The target is a lactococcin 972 family bacteriocin from Streptomyces.

Target sequence: MKRSFLRLALAFTAVLGLMGLGSVGTASAAGTAVATTQYFSGFGTGSSVWTAESSAYNDAYTKASFAGYARYTCRQSGIPYTRQISPYMYWSNVTVSCTKWT

Starting nanobody, numbered sequentially along its chain: DVQLVESGGGLVQPGGSLRLSCAASGFTSSNFVLGWFRQAPGKEREFIGAIFWIGGFAYYADSEQGRFTISRDNSKNTLYLQMNSLRPEDTAVYYCAKENPDSPTLYKPDSYAYWGQGTLVTVSS

Predicted complex (target, then binder):
Amino acid sequence: MKRSFLRLALAFTAVLGLMGLGSVGTASAAGTAVATTQYFSGFGTGSSVWTAESSAYNDAYTKASFAGYARYTCRQSGIPYTRQISPYMYWSNVTVSCTKWT
Amino acid sequence: DVQLVESGGGLVQPGGSLRLSCAASGFTSSNFVLGWFRQAPGKEREFIGAIFWIGGFAYYADSEQGRFTISRDNSKNTLYLQMNSLRPEDTAVYYCAKENPDSPTLYKPDSYAYWGQGTLVTVSS
Repeated sequence: MKRSFLRLALAFTAVLGLMGLGSVGTASAAGTAVATTQYFSGFGTGSSVWTAESSAYNDAYTKASFAGYARYTCRQSGIPYTRQISPYMYWSNVTVSCTKWT
Repeated sequence: DVQLVESGGGLVQPGGSLRLSCAASGFTSSNFVLGWFRQAPGKEREFIGAIFWIGGFAYYADSEQGRFTISRDNSKNTLYLQMNSLRPEDTAVYYCAKENPDSPTLYKPDSYAYWGQGTLVTVSS
């Protein structure tokens, strides 16, 4: 569902309320409709490159969720850093970029 | 320039403890591995363990788990090897090394491109 009219009202209020400095700062965070992007690192291990990287991405998405970023807003960022640490085990570090609107 | 300088070696009695340091510099990336190896006289270099720098995840050769602990201090760019319950067979030159990014198999010496000069540990009464 679209909440555009609420954001429009806050933006209109922020424009008119130049003298409301403190509330423009805090309430205008909503009035500025800020898209905040944050990067999250994930780590994982597995018996293959693929399972280590999958585990690492799940870790990154979990960290993002705890920080208030929904998984559907996240995109894989860069190339996974994956290494074989034993004959049977891989370790991976990955990064995701997630966005939320406040 | 990557530079690795080991220190902290010396003579220690059996059952004793010793902490080795590796001062590291010249890195252009935060995502790398530093490892510890040792070489006893007449033997091949032996993998002890390594640490992924960005995550601080340490891993060890199967034979070394339990007595040796790898850690790092990110603010000092220093890798550590804590060795406990030392035995005469731990007598060796200990090396720190940095991964070769093109060789992803990090439990083998051939996958390490940069090496320190080594520090001698002697375990003897």

All structures and binding effects here come from computation, not measurement.

Trial 1 makes Y107P in the binder's CDR3, after which the binder is predicted to bind more loosely. Y107 lies across target Q84, I85, S86 and P87, whereas proline only grazes I85. The binder moves, and its P104 and L106 lose their backbone hydrogen bonds to target Q84. The start remains the working design.

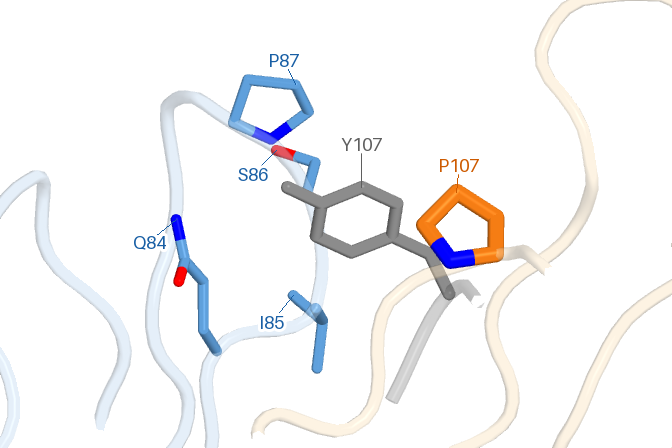
Y107P, with the old side chain in gray, the new one in orange, and target Q84, I85, S86 and P87 in blue. In every panel, a dashed line is a polar contact in that particular model; some don't hold up in repeat predictions, and the text doesn't count them.

In trial 2, Y59F in CDR2 is expected to leave the binder better able to bind. Both rings rest against target I85, so the contacts do not explain the gain, though a ring without a hydroxyl may better suit this nonpolar neighbor. Y59F joins the working design.

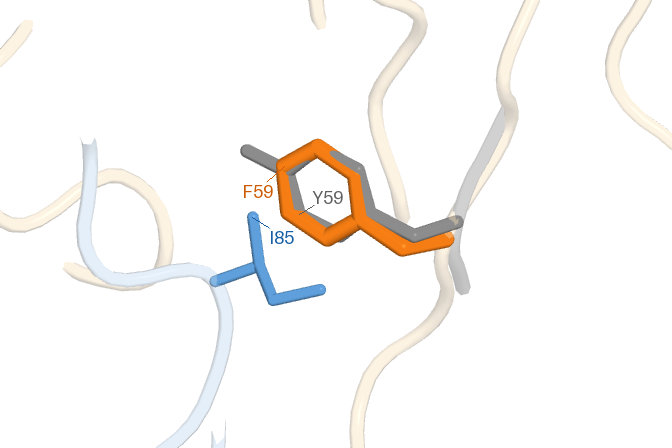
Y59F beside target I85.

Trial 3 assesses F52L with L106K, and predicted binding is weaker than the working design's. In CDR2, F52 touches target Y81, R83, I85 and W91, while leucine keeps only R83 and W91. In CDR3, K106 brings a positive charge close to positive target R83. Lost packing, repulsion or both could be responsible.

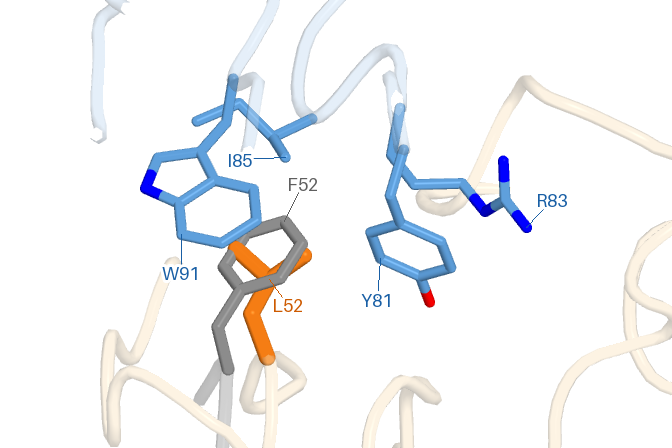
F52L with target Y81, R83, I85 and W91.

In trial 4, the computed effect of L106G is about neutral. Glycine gives up leucine's contact with target R83 but keeps the backbone hydrogen bond to Q84, suggesting that this side chain is dispensable. The working design retains L106.

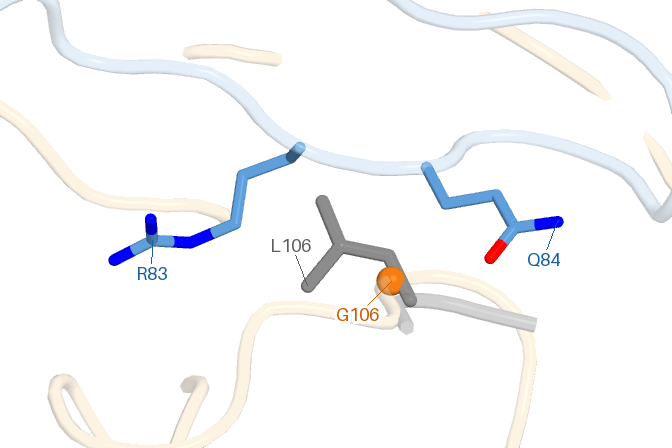
L106G with target R83 and Q84.

After F52Y in trial 5, the binder is predicted to bind far more loosely. Tyrosine hydrogen-bonds to target N93 but leaves R83 and I85. The binder repositions, its N31 loses a hydrogen bond to that same N93, and its F57 parts from target I85. The added hydroxyl seems to disrupt more than it contributes.

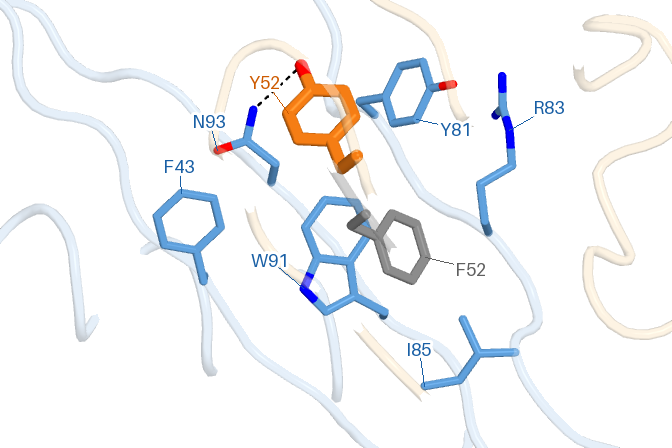
F52Y among target F43, Y81, R83, I85, W91 and N93.

In trial 6, Y107E is expected to leave the binder less able to bind. Glutamate finds no lasting partner, where tyrosine covers target Q84 through P87. The binder settles differently and, despite some new contacts, loses hydrogen bonds from its E99, P101 and P104. The ring probably helps hold CDR3 in place.

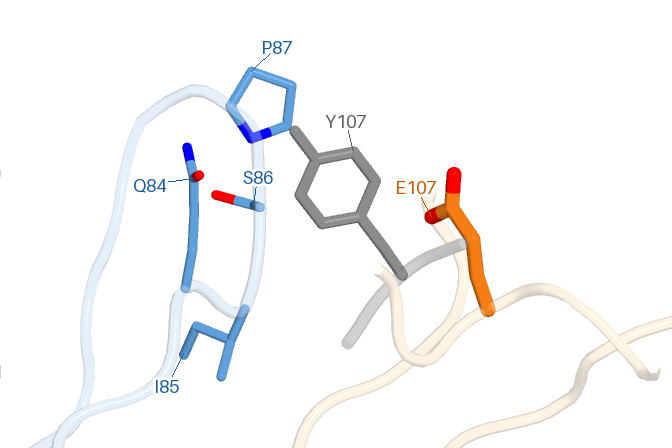
Y107E with target Q84, I85, S86 and P87.

Trial 7 assesses F57I with Y107V, and modelled binding is far weaker than the working design's. The mutations remove a CDR2 ring that meets target I85 and W91, and the CDR3 ring along target Q84 through P87. The variant cannot be placed reliably on the target, so its contacts are unknown and neither mutation can be singled out.

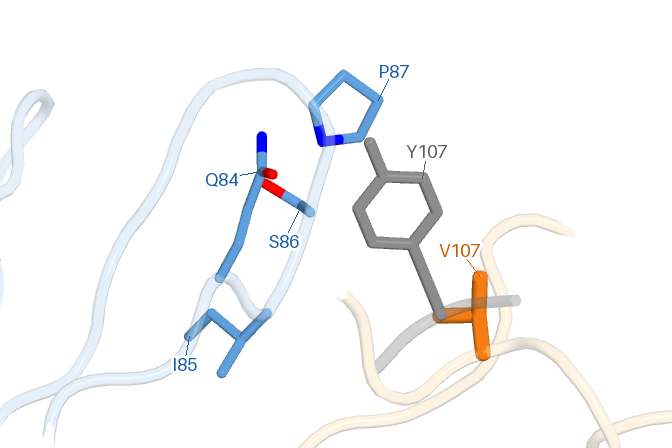
Y107V with target Q84, I85, S86 and P87.

In trial 8, the predicted effect of F57Y is roughly neutral. The ring stays against target W91 and trades I85 for T45, so a hydroxyl appears tolerable here. F57 stays in the working design.

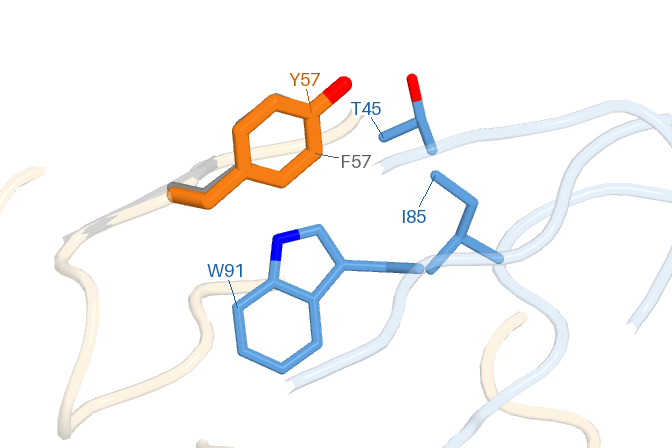
F57Y with target T45, I85 and W91.

After G55N in CDR2, in trial 9, the binder is predicted to bind tighter. Glycine only brushes target F43, while asparagine rests against it. Binder I54 also gains contact with target W91, and binder F57 with target T45, suggesting a better seated loop. G55N is carried forward.

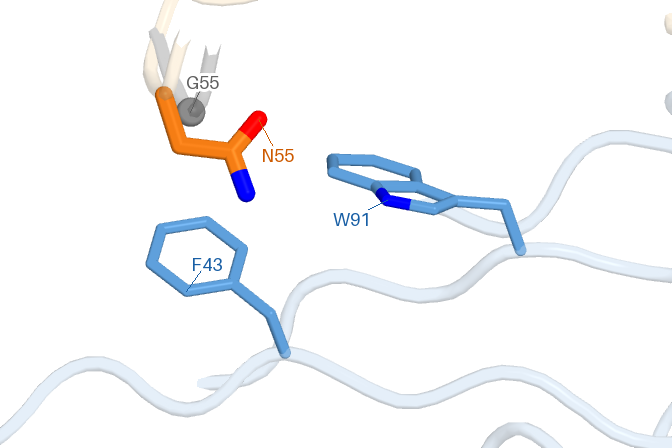
G55N with target F43 and W91.

In trial 10, N55A is expected to leave the binder less able to bind. Alanine touches target F43 and W91, but the binder shifts, its I54 loses both of those rings, and its F57 loses target T45. Asparagine's value may lie in how it positions its neighbors.

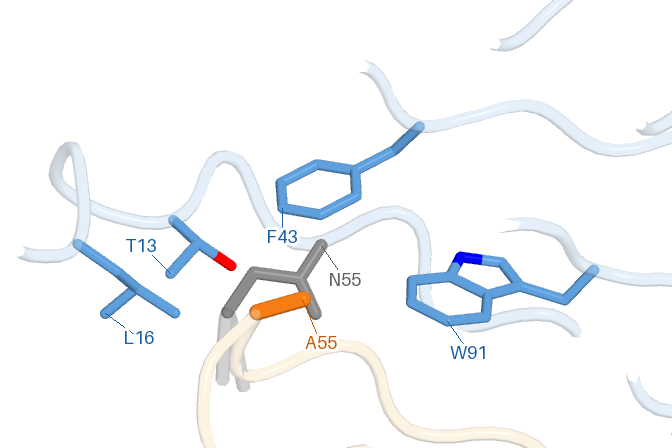
N55A with target T13, L16, F43 and W91, the old binder overlaid on the new pose.

Trial 11 assesses N55W, and computed binding is weaker than the working design's. Tryptophan reaches target F43, Y81, W91 and N93. However, binder N31 loses target Y81 and N93, and binder I54 loses target F43. The bulky ring apparently gains its contacts at their expense, and N55 stays.

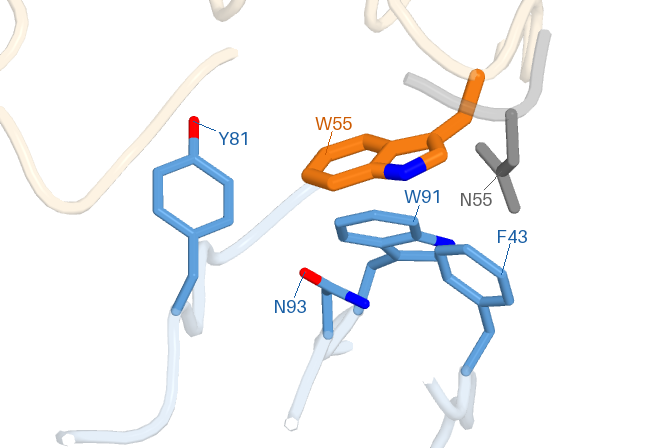
N55W with target F43, Y81, W91 and N93.

In trial 12, the predicted effect of F52E is a large reduction in binding. Glutamate keeps target W91 and hydrogen-bonds to N93, but abandons Y81, R83 and I85. Binder N31 loses its bond to target N93, as with F52Y, and binder I54 leaves target F43 and W91. A charged group seems a poor substitute for nonpolar packing here, even near an arginine.

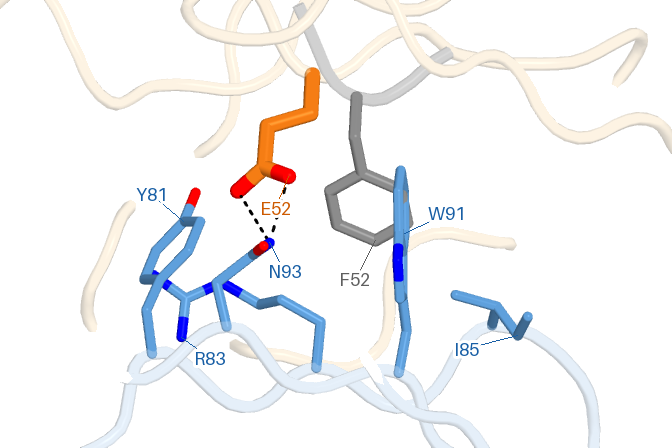
F52E with target Y81, R83, I85, W91 and N93.

After P104D in CDR3, in trial 13, the binder is predicted to bind about as before. Aspartate replaces proline's packing against target R83 with a salt bridge and keeps the backbone bond to Q84. The cost of stripping water from the charges may offset their attraction. P104D is not kept.

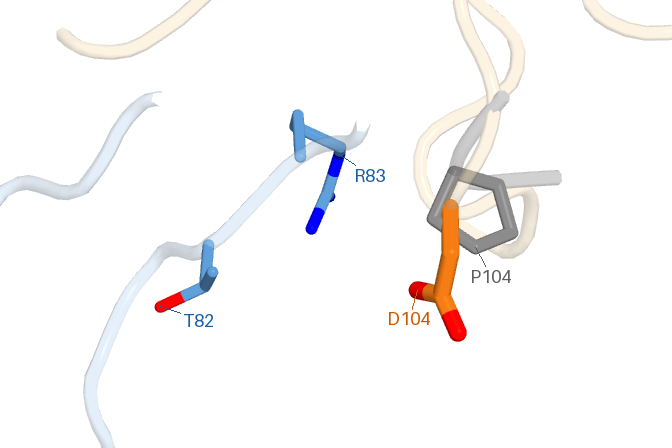
P104D with target T82 and R83.

In trial 14, F52L with L106V is expected to leave the binder about as able to bind. Binder L52 touches only target W91, but binder V106 reaches target I85 as well as R83, and framework D62 gains a hydrogen bond to target Y88. These gains may compensate for the missing ring, although no trial tests either mutation alone. Neither is carried forward.

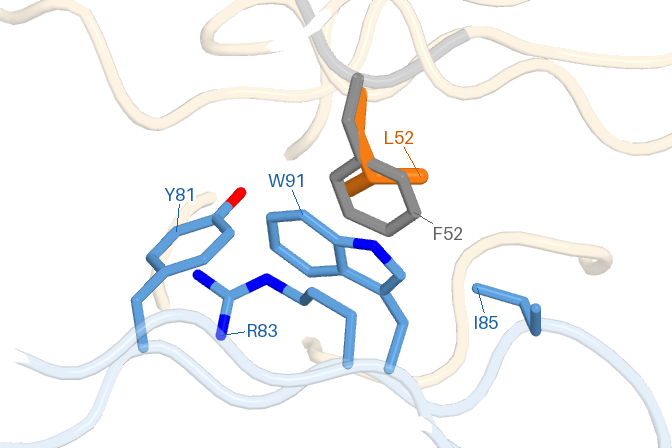
F52L with target Y81, R83, I85 and W91.

Trial 15 assesses F57L with Y107E, and predicted binding is far weaker than the working design's. Leucine keeps target W91 and picks up L8 but loses T45 and I85, while glutamate only skims I85. The binder moves, and its L106 loses the backbone bond to target Q84. Y107E is unfavorable alone in an earlier design, and losing the F57 ring may add to the damage.

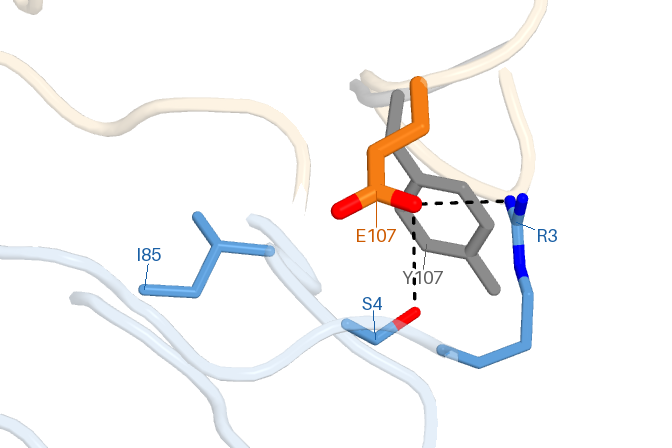
Y107E with target R3, S4 and I85, the old binder overlaid on the new pose.

In trial 16, the computed effect of I54N in CDR2 is a large reduction in binding. Isoleucine sits against target F43 and W91, whereas asparagine hydrogen-bonds to N93 instead. Binder F57 also loses target T45. The polar bond apparently cannot replace hydrophobic cover for those rings.

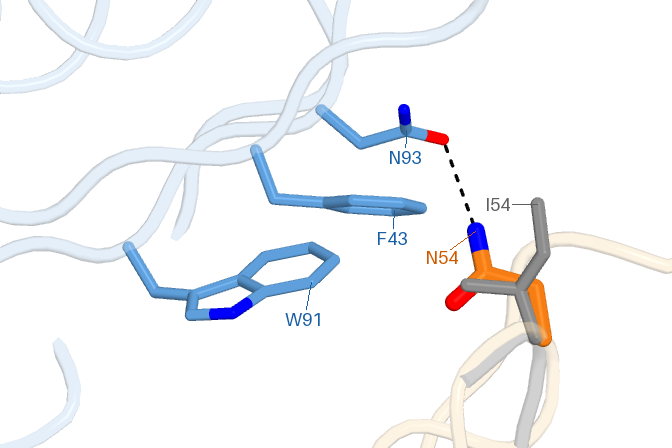
I54N with target F43, W91 and N93, the old binder overlaid on the new pose.

After P104F with S111T in trial 17, both in CDR3, the binder is predicted to bind tighter. Phenylalanine keeps proline's contact with target R83 and its backbone bond to Q84, and extends the packing to T82, Q84 and Y90. Binder S103 and T105 gain hydrogen bonds to target R83 and Q84 respectively, while binder E99 loses its hydrogen bond to target Y81 and its salt bridge with R83. Binder position 111 makes no persistent target contact before or after, so F104 is the likelier cause, though it is not tested alone. Both mutations are kept.

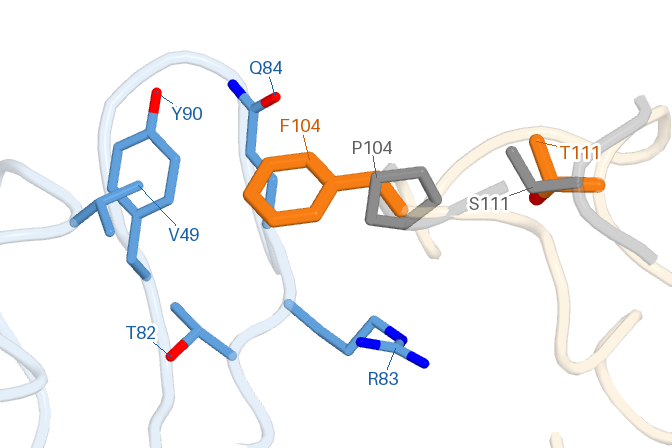
P104F and S111T with target V49, T82, R83, Q84 and Y90.

The best design overall carries G55N, Y59F, P104F and S111T. It is predicted to bind far better than the start, and its interface is modelled with confidence.

Final sequence: DVQLVESGGGLVQPGGSLRLSCAASGFTSSNFVLGWFRQAPGKEREFIGAIFWINGFAFYADSEQGRFTISRDNSKNTLYLQMNSLRPEDTAVYYCAKENPDSFTLYKPDTYAYWGQGTLVTVSS

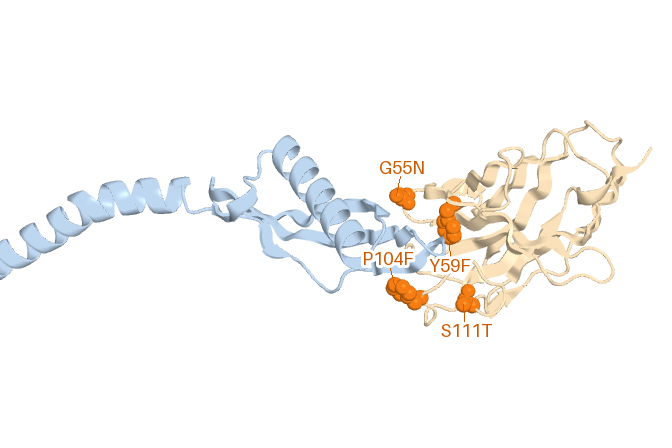
The whole final complex, with the target in pale blue, the binder in pale orange, and side chains that differ from the start as orange spheres.

Against this target, the predictions favor nonpolar and aromatic side chains laid over its strands. In binder CDR2, that means phenylalanine at 52 against target Y81, R83, I85 and W91, hydrophobic isoleucine at 54 against target F43 and W91, an aromatic ring at 57, and phenylalanine at 59 beside target I85. At binder position 55, asparagine is preferred to glycine, alanine or tryptophan. In CDR3, they favor tyrosine at 107 along target Q84 through P87, probably phenylalanine at 104, and backbone hydrogen bonds from 104 and 106 to target Q84, with more freedom in the side chain at 106.

The predictions argue against removing the binder's ring at 107, adding polar groups at 52 or 54, and possibly placing a positive charge near target R83. A new hydrogen bond or salt bridge brings no predicted gain at binder positions 52, 54 or 104 when it comes in exchange for existing packing.